# Designing a minibinder against a Thermus scotoductus phosphohexomutase domain protein

The target was the alpha-D-phosphohexomutase alpha/beta/alpha domain-containing protein from Thermus scotoductus.

Target sequence: MRIRFGTEGFRGVIGKEFTFDVIRHLAGAYGLFLQERGETRVVVGHDTRFMAETFGRAFAAHLSGMGLEVFLLKGPVPTPLLSFAVRHLEAGGGVMVTASHNPPEYLGVKFKDSTGGPLAPESYKVLETLLLKKGPFKERPLCTRQNLHRA

Starting binder: SDEAERAKLYKLGEKMMGQPQSESFMMQLVDVIFKRLKELGLPVTEEGIRKATDSFVLPGKKSNQ

Every structure and outcome here was predicted by computer, and none has been confirmed by experiment.

## The binder's helices and tail

The first candidate, Phe25Leu + Phe56Val, ranked far lower than the starting design. In the binder's second helix, Phe25 had rested against target Pro80 and Ser83. In its third, Phe56 had covered target Leu81 and shared a backbone hydrogen bond with Lys74. With both rings replaced by smaller side chains, the binder had no reliable predicted placement. Lost hydrophobic contact was a plausible cause, though the pair did not show which change mattered.

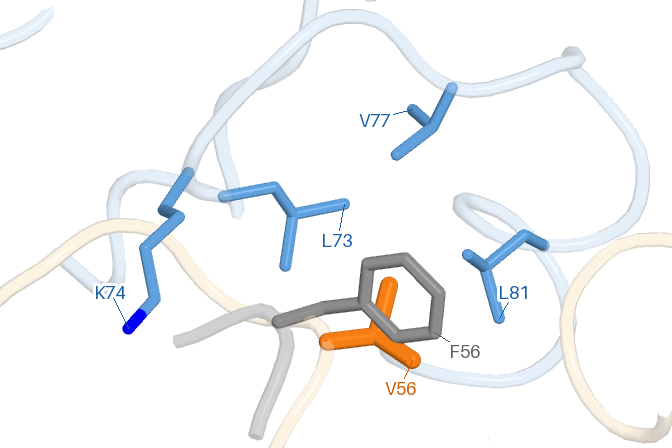
Phe56Val on the earlier pose near target Lys74, Val77 and Leu81, with the old side chain gray, the new one orange and target residues blue. Only one of the repeated predictions is pictured each time, with dashes for its possible hydrogen bonds; the text follows the consensus of the predictions, so the two can differ.

Gly13Leu + Lys62Glu sent computed binding up sharply and became the best design so far. Gly13, in the first helix, had only grazed target Phe84, whereas leucine supplied a nonpolar side chain to lie against the ring. In the tail, Lys62 had brushed target Ser64 and Glu69, and glutamate made no lasting contact. The binder also shifted, and its Ile33 left Phe84. The leucine offered the more obvious explanation, but neither change was made alone.

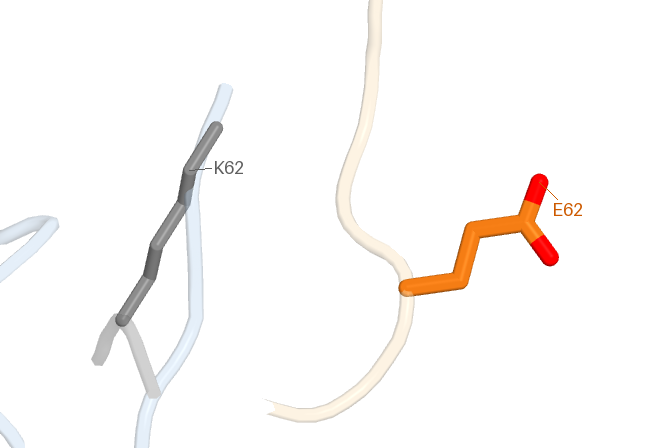
Lys62Glu, with the old binder overlaid on the new pose and no target residue near enough to draw.

With Lys61Gln, computed binding went down steeply. This tail lysine had lain against target His149, and the glutamine variant could not be placed with confidence. Lysine's length or charge may have helped, but one peripheral contact did not readily explain so large an effect.

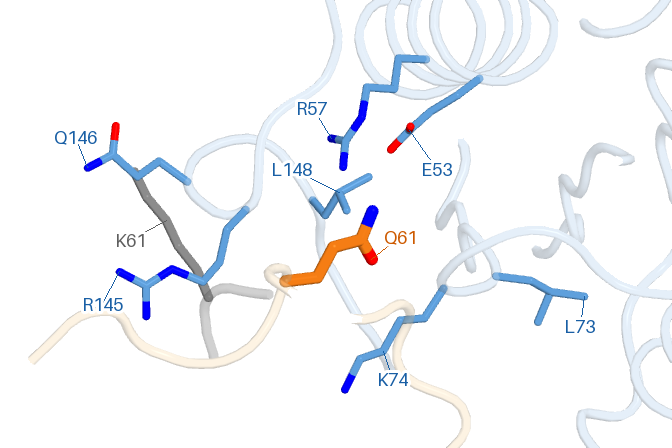
Lys61Gln on the earlier pose, with target residues including Glu53, Arg57, Lys74 and Gln146.

## Around target Pro80, Phe84 and His88

Phe25Leu on its own ranked far below the best design so far. Leucine still reached target Pro80 but lost the contact that phenylalanine had made with Ser83. Aromatic rings stack well on proline, and the broader side chain probably covered this part of the target helix more fully.

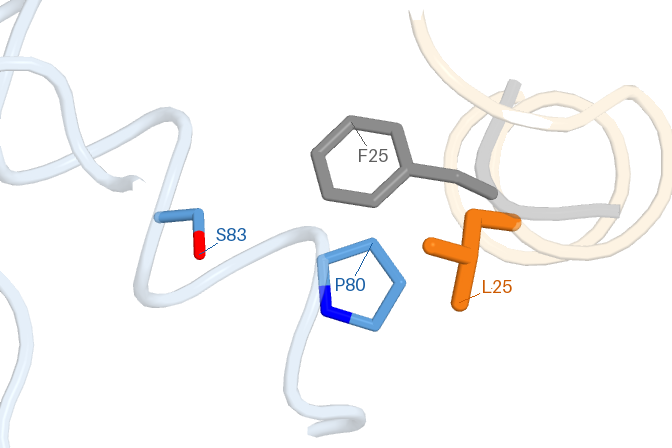
Phe25Leu beside target Pro80 and Ser83.

Leu13Lys brought a large drop in computed binding. Leucine had sat against target Phe84, and with lysine there no dependable complex emerged. The site appeared to favor a nonpolar side chain over a charged one, which supported a role for leucine in the earlier gain without proving it.

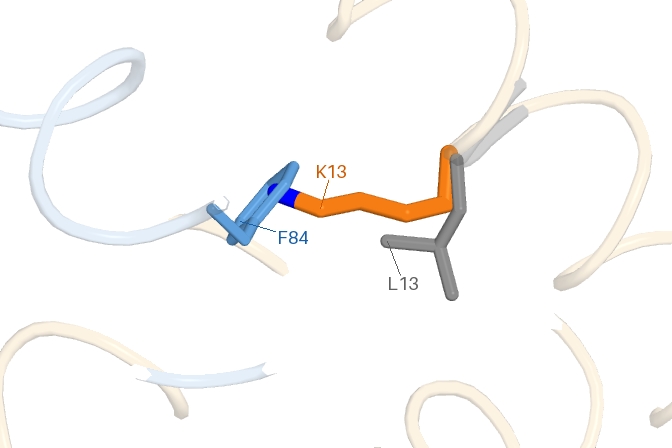
Leu13Lys on the earlier pose, next to target Phe84.

The candidate Ile33Val + Asp54Pro ranked much lower, and its position on the target was uncertain. Binder Ile33 had made only glancing contact with target Leu81, while Asp54 had hydrogen-bonded to target His88. Proline cannot make that side-chain bond and tends to distort helices, so it may have disturbed the third helix, but the effects of the two changes could not be separated.

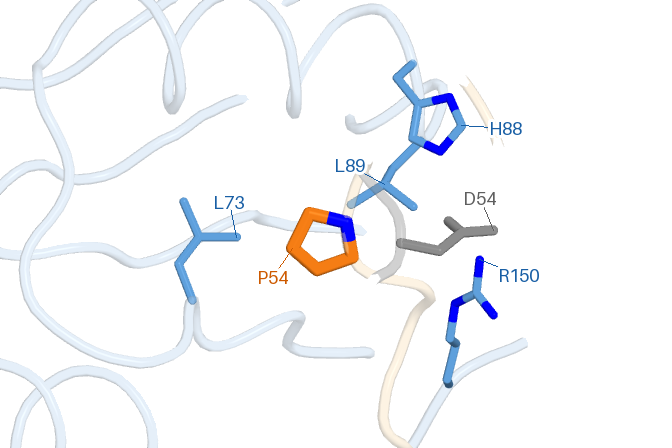
Asp54Pro on the earlier pose, with target Leu73, His88, Leu89 and Arg150.

Computed binding went down a long way with Leu29Phe. From the second helix, Leu29 had fitted among target Pro80, Leu81 and Phe84, and the phenylalanine variant found no convincing placement. Because both residues are hydrophobic, the likely problem was shape: a wide, rigid ring in a space suited to leucine.

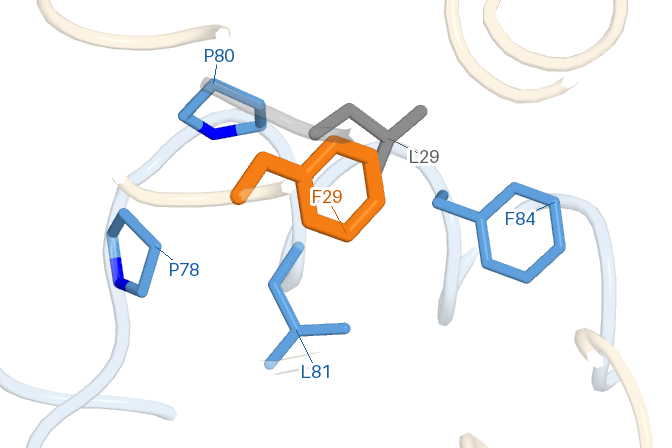
Leu29Phe among target Pro78, Pro80, Leu81 and Phe84.

Leu29Tyr + Phe56Lys also ranked far lower, with no trustworthy arrangement of the two chains. Tyrosine put a ring and a hydroxyl where leucine had met target Pro80, Leu81 and Phe84. Lysine put a positive charge where Phe56 had covered target Leu81, close to the target's own Lys74. Either could have been responsible.

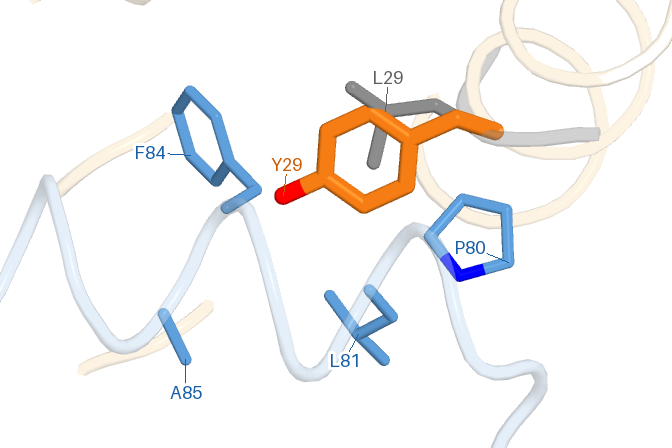
Leu29Tyr on the earlier pose, among target Pro80, Leu81, Phe84 and Ala85.

Arg50Lys ranked higher and was carried forward. Both side chains lay against target His88 from the third helix, so the contact and the positive charge were preserved. Elsewhere, binder Arg36 was no longer close to target Lys74. Relief of that like-charge pairing may have helped, although the link to position 50 was unclear.

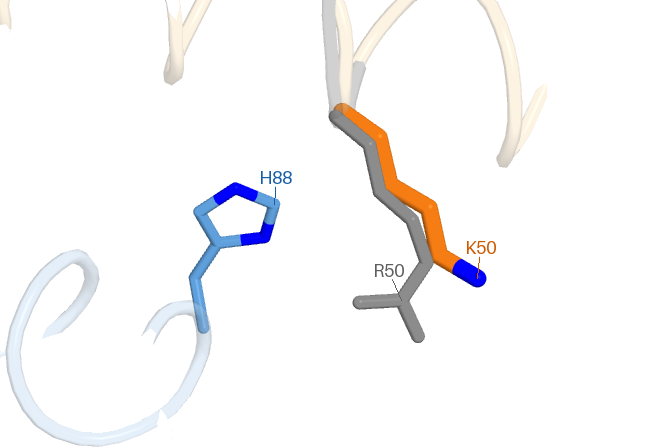
Arg50Lys beside target His88.

For Leu29Glu, computed binding went down heavily and the binder's location became unreliable. A carboxylate among target Pro80, Leu81 and Phe84 would give up water without gaining a charged partner. Together with the aromatic variants, this suggested that position 29 needed both leucine's nonpolar character and its shape.

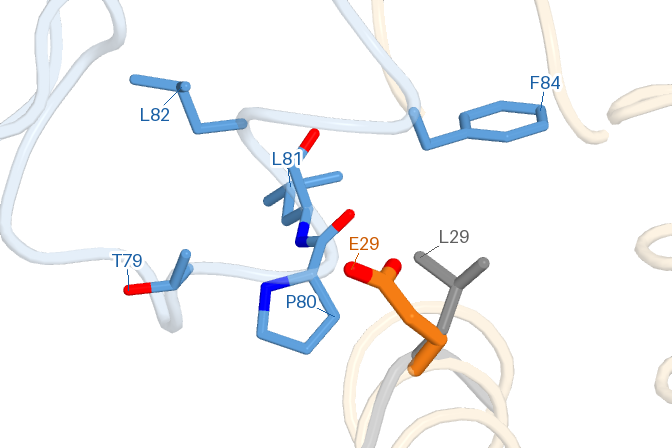
Leu29Glu on the earlier pose, with target residues including Pro80, Leu81 and Phe84.

Ile33Val, this time alone, ranked far lower. Valine skimmed target Leu81 just as isoleucine had, and binder Gly60 even gained a backbone hydrogen bond to target Arg150. These contacts did not explain the loss. Isoleucine's extra carbon may have supported the binder's own core.

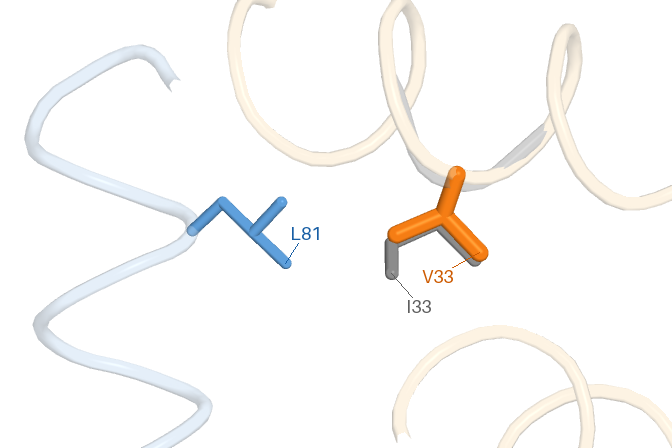
Ile33Val near target Leu81.

## Target Leu72, Lys74 and the neighboring helix

Phe56Asn took computed binding down sharply, leaving no well-defined complex. Asparagine could in principle keep the backbone hydrogen bond to target Lys74, but its small polar amide was a poor substitute for a ring over target Leu81. The ring probably helped hold that backbone in place, a reading consistent with the earlier valine and lysine candidates.

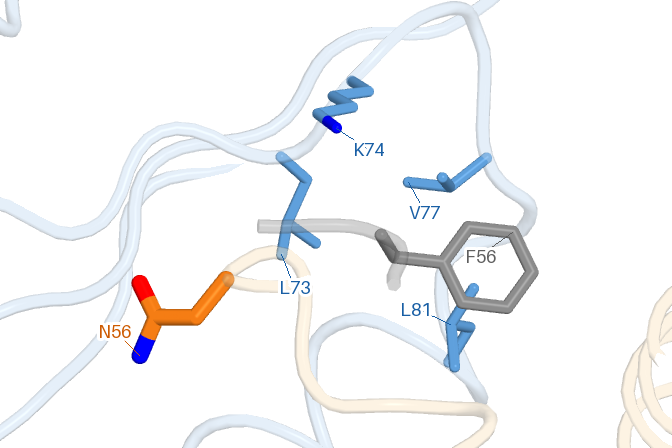
Phe56Asn on the earlier pose, with target Leu73, Lys74, Val77 and Leu81.

With Pro59Gly, computed binding went up, giving a new best design so far. Proline had only just reached target His149, and glycine made no persistent contact, so no added interaction accounted for the gain. A more flexible tail may have let neighboring Leu58 settle against target Leu72 and Lys74.

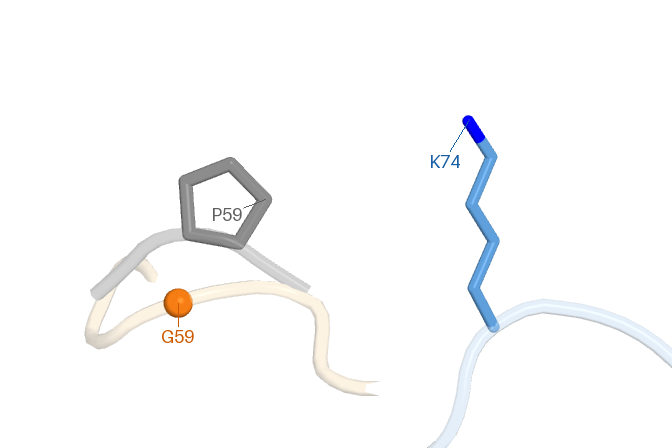
Pro59Gly near target Lys74.

Met27Asn + Thr53Val ranked about level with the best design so far and was not kept. Neither residue at binder position 27 had regular contact with the target. Valine, a nonpolar match for threonine's shape, retained target Phe84 and His88 and added Ala85. The binder shifted, bringing its Ile33 onto target Leu81 and its Phe56 onto target Val77, yet the extra contacts gave no net benefit.

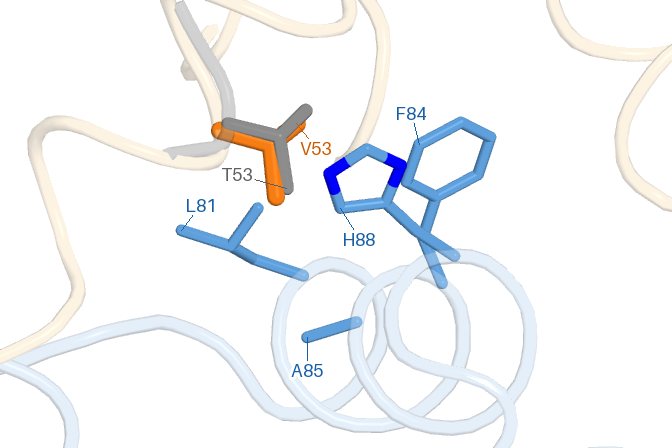
Thr53Val among target Leu81, Phe84, Ala85 and His88.

Leu58Asp + Glu62Asn left computed binding essentially unchanged and was also set aside. Aspartate lost leucine's side-chain contact with target Leu72 but kept the backbone hydrogen bond to it and stayed against Lys74, whose opposite charge may have compensated. Binder position 62 remained free of lasting contacts. The backbone pairing at position 58 seemed to matter more than the side chain.

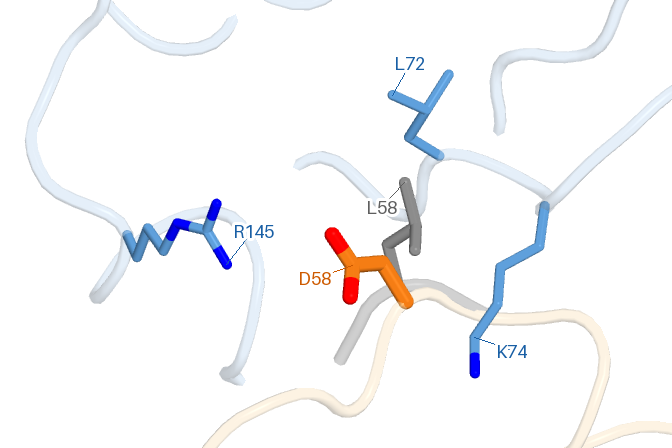
Leu58Asp with target Leu72, Lys74 and Arg145, the old binder overlaid on the new pose.

Phe25Leu + Val32Phe ranked far lower. In the second helix, Phe32 kept valine's contacts with target Pro78 and Leu81 and added Val77, while binder Ile33 gained contact with Leu81. However, Leu25 again failed to reach target Ser83, and binder Met17 no longer lay against target Arg87. Since Phe25Leu alone had caused a large drop, the result showed only that Val32Phe did not rescue it.

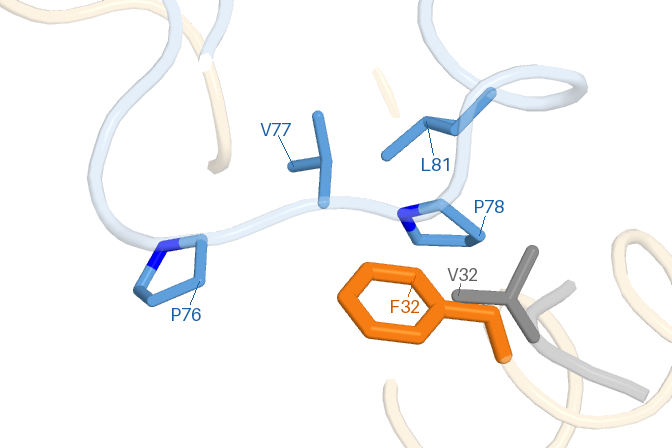
Val32Phe beside target Pro76, Val77, Pro78 and Leu81.

## The interface as a whole

The best design overall carried Gly13Leu + Arg50Lys + Pro59Gly + Lys62Glu. It ranked far higher than the starting design, and its interface was predicted with confidence.

Final binder: SDEAERAKLYKLLEKMMGQPQSESFMMQLVDVIFKRLKELGLPVTEEGIKKATDSFVLGGKESNQ

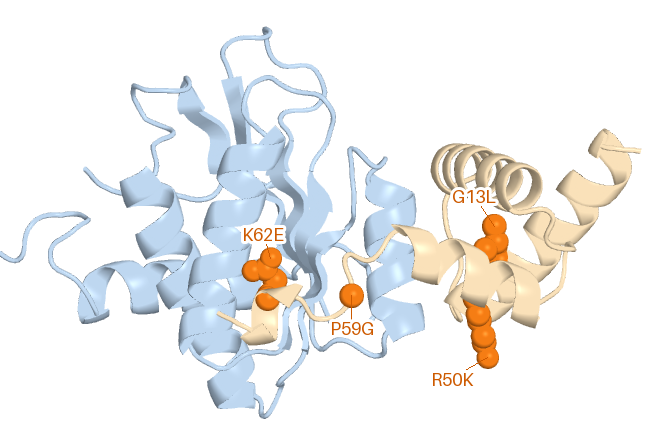
The final complex, with the target pale blue, the binder pale orange and side chains that differ from the start shown as orange spheres.

The predictions favored hydrophobic cover for the target's Pro80, Leu81 and Phe84. Binder Leu13, Met16, Met17, Leu29, Ile49 and Thr53 surrounded Phe84, while Phe25, Gln28 and Val32 covered the stretch from target Pro78 to Ser83. The clearest preferences were for leucine at 13 and 29, phenylalanine at 25 and 56, and isoleucine at 33.

Hydrogen bonds edged this patch, joining binder Met17 to target Arg87, binder Gln19 to target Thr115 and binder Asp54 to target His88, although none was tested in isolation. The backbones of binder Phe56 and Leu58 paired with target Lys74 and Leu72. Lysine was favored at binder positions 50 and 61 and glycine at 59, while 27, 53, 58 and 62 appeared tolerant in paired changes.

The predictions argued against charge at binder position 13 or 29, a ring at 29, smaller side chains at 25, 33 or 56, and possibly proline at 54. They favored a close fit on the nonpolar patch over simply adding contacts.